# Side-chain swaps in a minibinder against lobster cuticle protein AMP1A

The target is the R&R chitin-binding domain of cuticle protein AMP1A from Homarus americanus.

Target sequence: DGNFRYEFETSNGIYTQKTGTPGSEGQSNYQGSFRFTLEDGTIAEVTYIADENGFQPSSDLLPVGP

Starting binder sequence: GKSFFEVLREIDPELADSLENVLKSAPEKDRREFLKNLEEMKKNYGFSFDDLLNLSDNRREAFKIFVFDIIETEPPEKIEFEQIIFLIYFFLNQ

Modelled complex:
């Protein structure tokens, strides 16, 4: 049916997950996230989608511009 | 400085070989855009890919795992190489 989901996590907390869905034009669309732990204990996490408009990440840790 | 591929080879020769093979099999337009974005990244942000060699062990392992995941879970014609451009930017700005 074109739908899928997977995730992966290491013992030291490196994590990724992805969900795929069928696109309206027969292509696959994706959404997911990845995260890891910084040296100071902070969790860095990025979420994203990829669709007919391309790869679109989002994170509170992303710098603004340029 | 060193090219991204030279740096990646120092980090993990097998990963570098895998990425080069995937790019070779990818549509020409996607490969060309990826290479162009690497060059623009160097010019526009004033960093050196050598800085990836200075990542802490945990950040370097995360970078390697995420790049490998991108290129190994999709056929070359479906890979969004912009994800790798983003990862480089993300890890060098953290």

All structures and binding outcomes here are computational predictions, and none has been measured.

## Ile65Gln + Glu74Leu + Asn93Phe

Suppose Ile65Gln + Glu74Leu + Asn93Phe is introduced into the starting binder. What happens to its binding? It probably weakens greatly.

In the starting design, Ile65 lies against target Phe8 and Ile14, Glu74 against target Tyr30, and Asn93 against target Pro63. The variant has no reliable modelled placement, so its contacts are unknown. A polar glutamine may suit the greasy patch at Ile65 poorly, but the other swaps could share the blame.

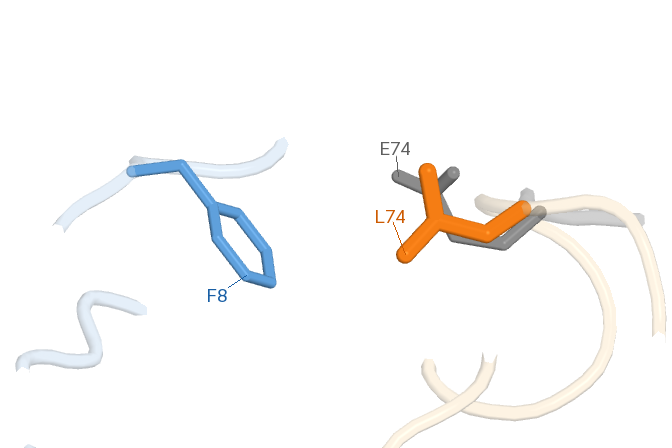
Glu74Leu near target Phe8, with the old binder overlaid on the new pose, the old side chain gray, the new one orange and the target residue blue. The close-ups each come from a single predicted structure, whose polar contacts are dashed; the text goes by what most predictions agree on, which may be fewer bonds.

## Phe86Tyr

Does Phe86Tyr leave binding unchanged? Yes, predicted binding is about the same, and the starting design stays.

Binder Phe86, in helix 6, nestles among target Phe34, Val46, Phe55, Pro57 and Leu62. Tyrosine keeps the target's Val46, Phe55 and Pro57, trading the others for Gly65. Its aromatic ring probably preserves enough packing for the added hydroxyl to be tolerated.

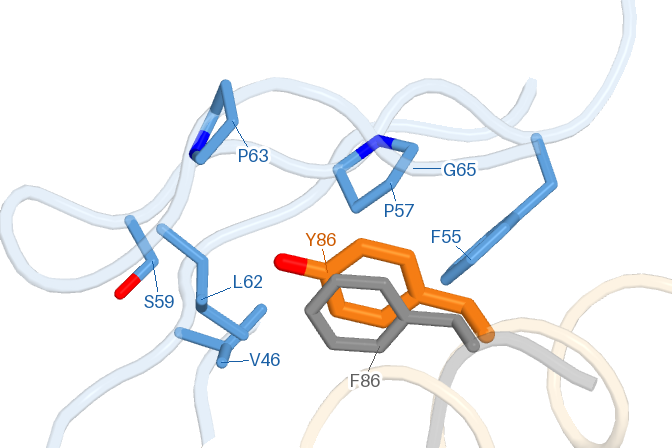
Phe86Tyr among target residues including Val46, Phe55, Pro57 and Gly65.

## Phe86Asn

With Phe86Asn, does the binder become less sticky toward the target? Yes, it is predicted to be less sticky, and the swap is dropped.

The variant cannot be placed on the target with confidence. Asparagine is small and polar, so it probably cannot cover the hydrophobic surface around target Val46, Phe55 and Pro57 as phenylalanine and tyrosine do.

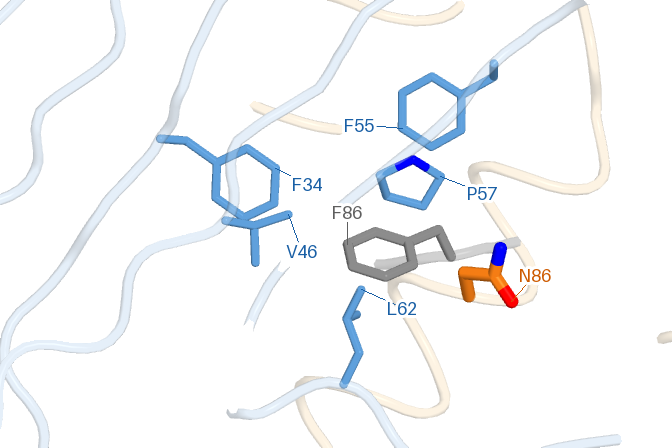
Phe86Asn with target Phe34, Val46, Phe55, Pro57 and Leu62.

## Tyr45Leu + Arg59Gln + Phe86Asn

Would you expect Tyr45Leu + Arg59Gln + Phe86Asn to help this binder engage the target? No, it is expected to hinder engagement.

Beforehand, binder Tyr45 in helix 3 only grazes target Pro66, while Arg59 in helix 5 forms a salt bridge with target Glu39. The new contacts are uncertain. Phe86Asn is harmful alone and may account for the decline, so little can be concluded about its companions.

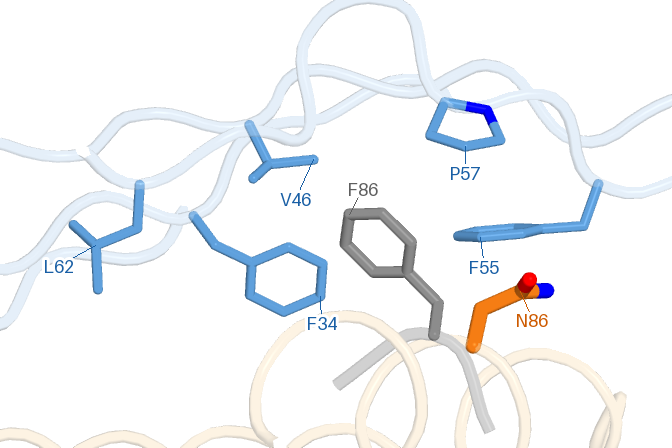
The Phe86Asn swap of this variant, beside target Phe34, Val46, Phe55, Pro57 and Leu62.

## Leu87Trp

Suppose the binder receives Leu87Trp. What happens to its binding? Probably very little, so the starting design remains the best design so far.

Leu87, in helix 6, touches target Phe34, and the larger tryptophan also reaches target Val46. Binder Thr73 gains contacts too, but binder Phe86 loses target Phe34, and binder Asn58 loses a hydrogen bond to the target backbone. Gains and losses may cancel.

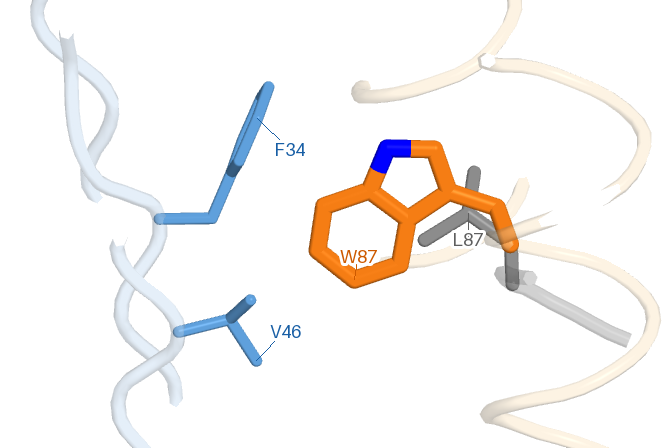
Leu87Trp beside target Phe34 and Val46.

## Ile65Lys + Phe90Val + Phe91Trp

Does Ile65Lys + Phe90Val + Phe91Trp leave binding unchanged? No, predicted binding goes down.

In the starting binder's helix 6, Phe90 fits against target Phe36, Ala44, Val46, Leu61 and Leu62, and Phe91 also meets target Phe36. No dependable arrangement emerges for the variant. Valine may underfill that site, tryptophan may crowd it, and lysine brings a charge toward target Phe8 and Ile14. These effects cannot be separated.

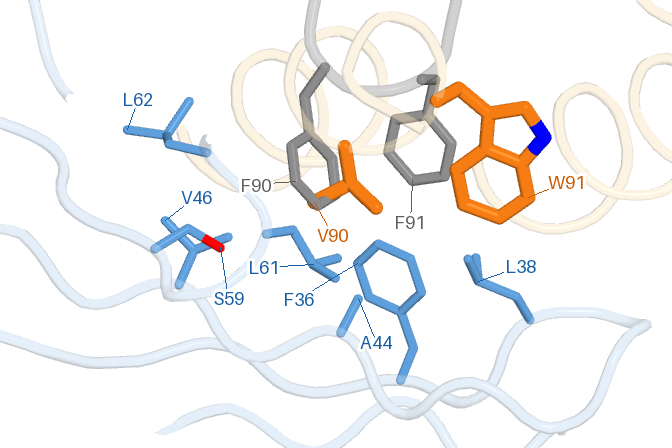
Phe90Val and Phe91Trp with target residues including Phe36, Ala44, Val46 and Leu62.

## Ser56Lys + Ala62Leu + Tyr89His

Does the Ser56Lys + Ala62Leu + Tyr89His variant become less sticky toward the target? Yes, its modelled grip is weaker.

Originally, the binder's loop residue Ser56 hydrogen-bonds to target Glu39, Ala62 sits against target Ile14 and Phe36, and Tyr89 rests on target Pro63. Leucine might be too bulky for alanine's place on helix 5, but with combined swaps and no trustworthy pose, that remains a guess.

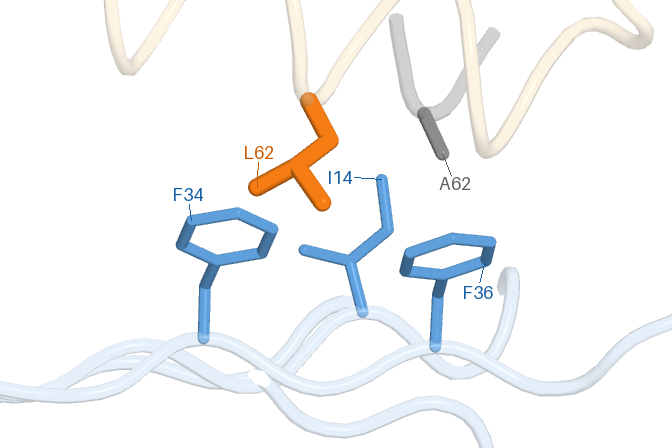
Ala62Leu beside target Ile14, Phe34 and Phe36.

## Ile79Ala

Would you expect Ile79Ala to help the binder engage the target? Yes, it is predicted to help slightly, and this becomes the best design so far.

Ile79, in helix 6, has no consistent partner, whereas alanine touches target Gly54. Binder Glu82 gains a hydrogen bond to the backbone of target Phe55, and binder Glu80 meets target Tyr30, although Phe90 loses target Ala44. The smaller side chain may let this end of the helix settle closer.

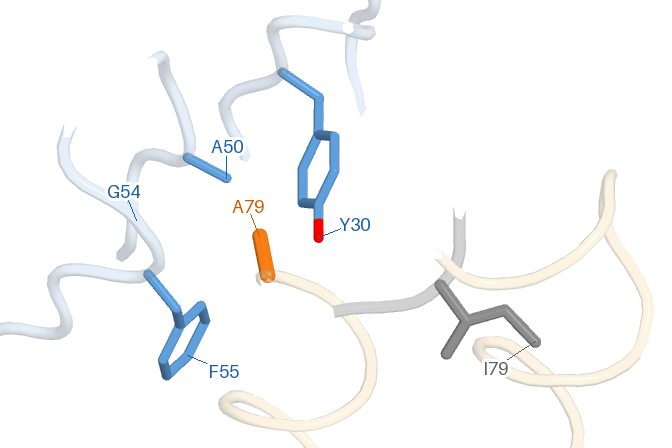
Ile79Ala near target Tyr30, Ala50, Gly54 and Phe55, with the old binder overlaid on the new pose.

## Glu74Pro

Suppose Glu74Pro is added to the binder carrying Ala79. What happens to its binding? It likely improves, and both swaps are carried forward.

By now the binder's Glu74 has no lasting target contact, and proline itself only brushes target Tyr30. The gains lie nearby: binder Asp69 forms a salt bridge with target Lys18, the backbone of binder Thr73 hydrogen-bonds to that lysine, and binder Pro75 replaces Glu80 against target Tyr30. Proline restricts backbone motion and may hold this loop in a suitable shape.

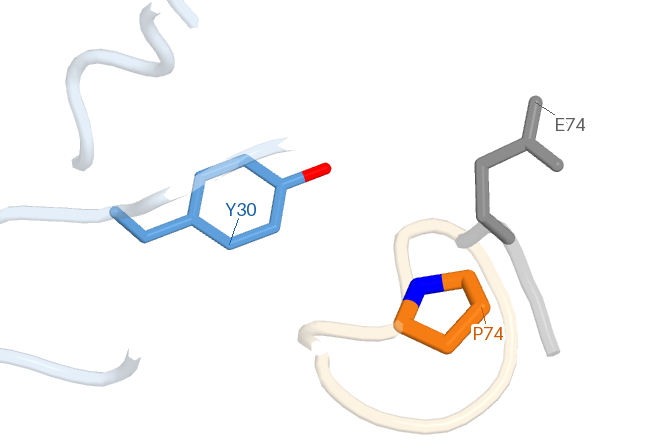
Glu74Pro near target Tyr30, with the old binder overlaid on the new pose.

## Asp69Glu + Phe86Leu + Tyr89Thr

Does Asp69Glu + Phe86Leu + Tyr89Thr leave binding unchanged? No, computed binding falls sharply.

Binder Glu69 lies against target Tyr6, Phe8 and Thr16 but lacks aspartate's salt bridge to target Lys18. Leu86 keeps target Phe55 and Pro57 while losing Phe34, Val46 and Leu62, and Thr89 gives up a faint touch on target Pro63. Both the lost charge pair and the reduced hydrophobic cover plausibly contribute.

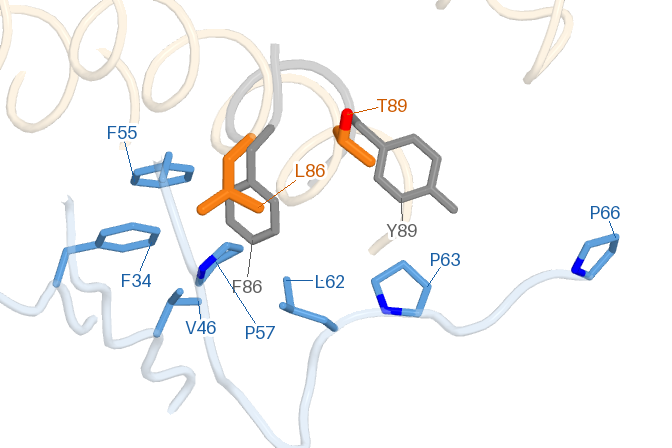
Phe86Leu and Tyr89Thr with target residues including Phe34, Val46, Phe55, Pro57 and Pro63.

## Ser56Asn + Pro76Lys + Phe86Asn

With Ser56Asn + Pro76Lys + Phe86Asn, is the binder less sticky toward the target? Yes, it is predicted to be far less sticky.

In the best design so far, Ser56 hydrogen-bonds to target Glu39, and the loop residue Pro76 rests against target Gln27, Asp51 and Glu52. How the variant sits is unresolved. Phe86Asn is again a likely cause, perhaps compounded by a looser loop.

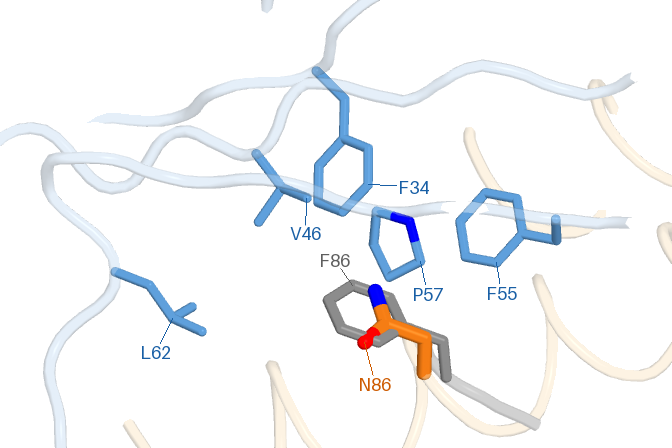
Phe86Asn from this combination, with target Phe34, Val46, Phe55, Pro57 and Leu62.

## Phe68Tyr

Would you expect Phe68Tyr to help the binder engage the target? No, modelled engagement seems unaffected, and the swap is not kept.

Neither ring makes sustained contact with the target from this helix 5 position, so the extra hydroxyl presumably finds no partner there.

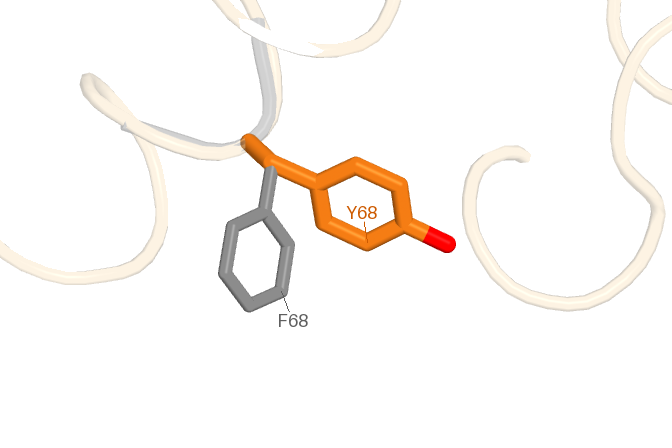
Phe68Tyr, with no target residue near enough to be drawn.

## Ile11Val

Suppose Ile11Val is introduced. What happens to binding? Probably little changes, and Ile11 stays.

Neither side chain engages the target from the binder's helix 1. Trimming a carbon away from the interface appears to matter little.

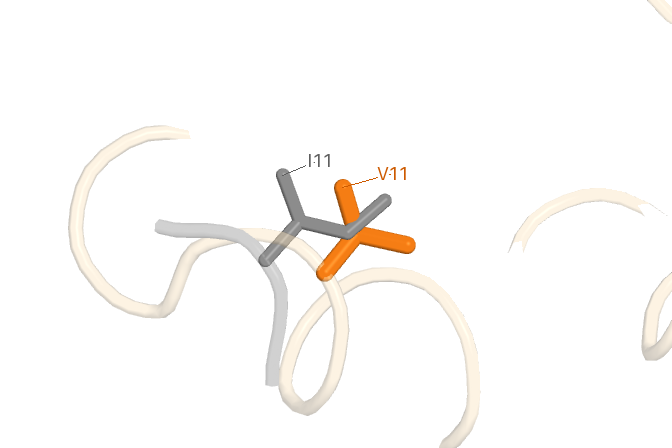
Ile11Val, with no target residue within drawing distance.

## Glu82Phe

Does Glu82Phe leave binding unchanged? Yes, it is roughly unchanged in the prediction, and Glu82 stays.

This helix 6 residue exchanges its hydrogen bond to the backbone of target Phe55 for glancing contact with target Gly54 and Phe55. Binder Lys78 also loses contacts, while the backbone of binder Thr73 gains a hydrogen bond to target Tyr30, which may partly compensate.

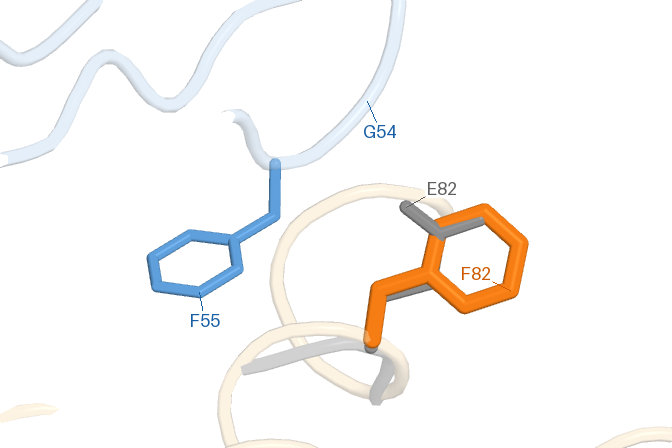
Glu82Phe beside target Gly54 and Phe55.

## Pro76Asp + Ala79Ile + Phe86Gln

Does Pro76Asp + Ala79Ile + Phe86Gln make the binder less sticky toward the target? Yes, much less sticky, according to the prediction.

The variant's position on the target is uncertain, and each swap is suspect. Aspartate brings negative charge toward target Asp51 and Glu52. Isoleucine restores bulk where Ala79 now fits against target Ala50, Gly54 and Phe55. Glutamine replaces the binder's well-packed Phe86 ring with a polar group.

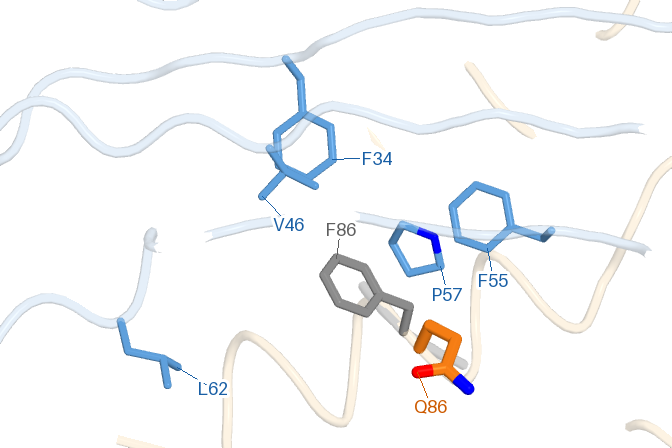
Phe86Gln with target Phe34, Val46, Phe55, Pro57 and Leu62.

## Arg59Lys + Asp69Ser + Ala79Ile

Would you expect Arg59Lys + Asp69Ser + Ala79Ile to help engagement? No, it is predicted to hinder it.

Binder Lys59 forms a salt bridge with target Glu39 in place of arginine's packing against target Phe36 and Leu38. Ser69 keeps target Tyr6 but loses the salt bridge to target Lys18, and Ile79 trades target Phe55 for Tyr30. Binder Thr73 also loses its hydrogen bonds to that lysine. The disrupted network and the added bulk may together outweigh the new contacts.

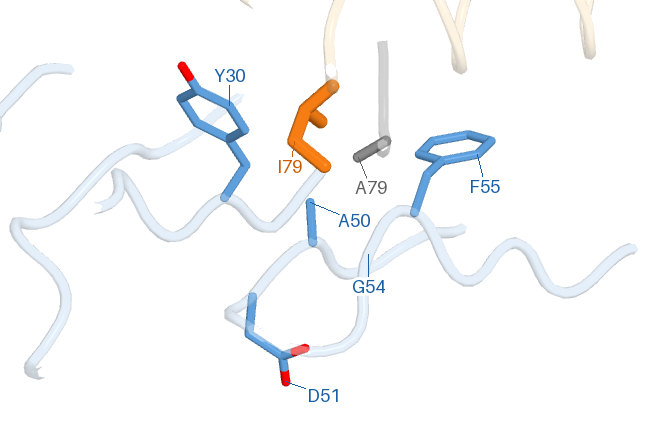
Ala79Ile among target Tyr30, Ala50, Asp51, Gly54 and Phe55.

## Arg59Tyr + Pro76Gln + Asn93Arg

Suppose the binder takes on Arg59Tyr + Pro76Gln + Asn93Arg. What happens to its binding? It probably weakens.

The new side chains hydrogen-bond to the target backbone at Glu39, Asp51 and Leu61, respectively. However, Gln76 lacks proline's contact with target Glu52, binder Pro75 leaves target Tyr30, and binder Ser56 loses its hydrogen bond to target Glu39. A more flexible loop may be costly, though the contacts do not clearly explain the net loss.

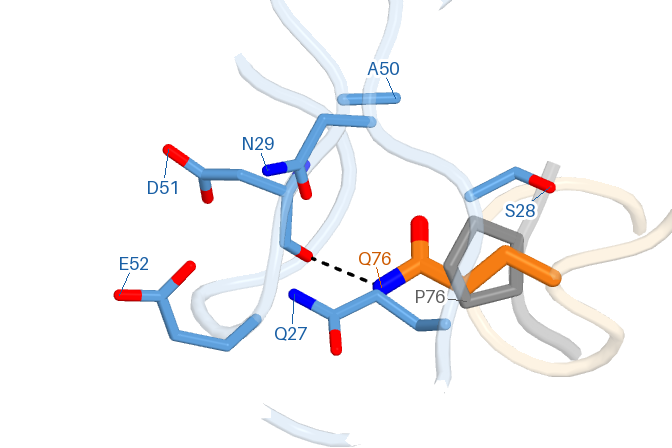
Pro76Gln near target residues including Gln27, Asp51 and Glu52.

## Arg59Gln + Glu80Lys + Glu82Gln

Does Arg59Gln + Glu80Lys + Glu82Gln leave binding unchanged? No, predicted binding goes up slightly, and all three swaps are kept.

Binder Gln59 retains target Phe36 but releases Leu38, which binder Gln94 now touches. Gln82 preserves the hydrogen bond to the backbone of target Phe55, and binder position 80 has no stable contact before or after. Removing negative charge from helix 6 may suit the target's acidic Asp51 and Glu52, but no single swap can be credited.

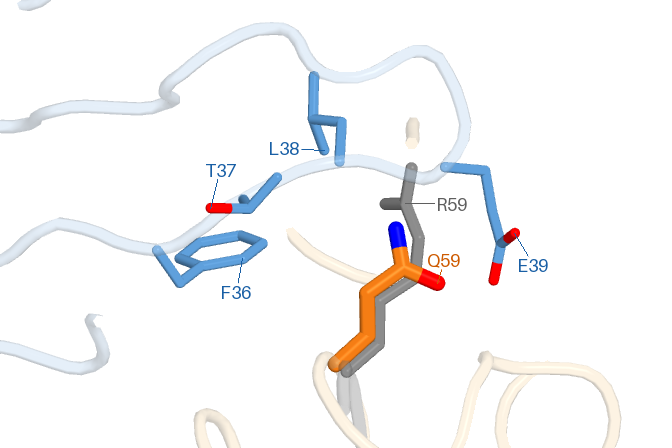
Arg59Gln beside target Phe36, Thr37, Leu38 and Glu39.

## What this target wants from a binder

The best design overall carries Arg59Gln + Glu74Pro + Ile79Ala + Glu80Lys + Glu82Gln. It is predicted to bind far better than the start, with moderate confidence in its modelled interface.

Final sequence: GKSFFEVLREIDPELADSLENVLKSAPEKDRREFLKNLEEMKKNYGFSFDDLLNLSDNQREAFKIFVFDIIETPPPEKAKFQQIIFLIYFFLNQ

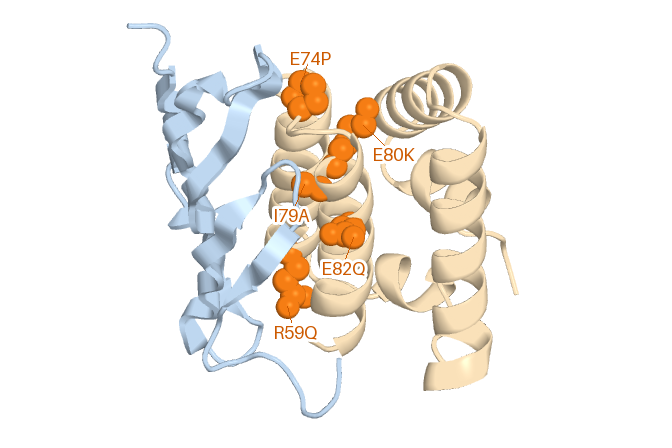
The whole final complex, with the target pale blue, the binder pale orange and side chains that differ from the start as orange spheres.

The predictions favor a hydrophobic face on helices 5 and 6, laid across the target's strands. Binder Ala62, Ile65 and Phe66 cover the area around target Ile14, while binder Phe86, Leu87, Phe90 and Phe91 cover target Phe34, Phe36, Val46 and Phe55. The evidence is clearest at binder position 86, where phenylalanine or tyrosine serves. Position 87 tolerates more bulk without benefit, and positions 62, 65, 90 and 91 are tested only in combinations.

At the edge of this face, they favor a small alanine at binder position 79 and a rigid proline at 74. Less directly, they support keeping binder Pro76, keeping binder Asp69 and Thr73 paired with target Lys18, and perhaps making helix 6 less acidic.

They disfavor polar, nonaromatic side chains at position 86, and combinations that put polar groups at 65, shrink Phe90 or restore bulk at 79. Conservative swaps at positions without target contact, such as 11 and 68, bring no predicted gain.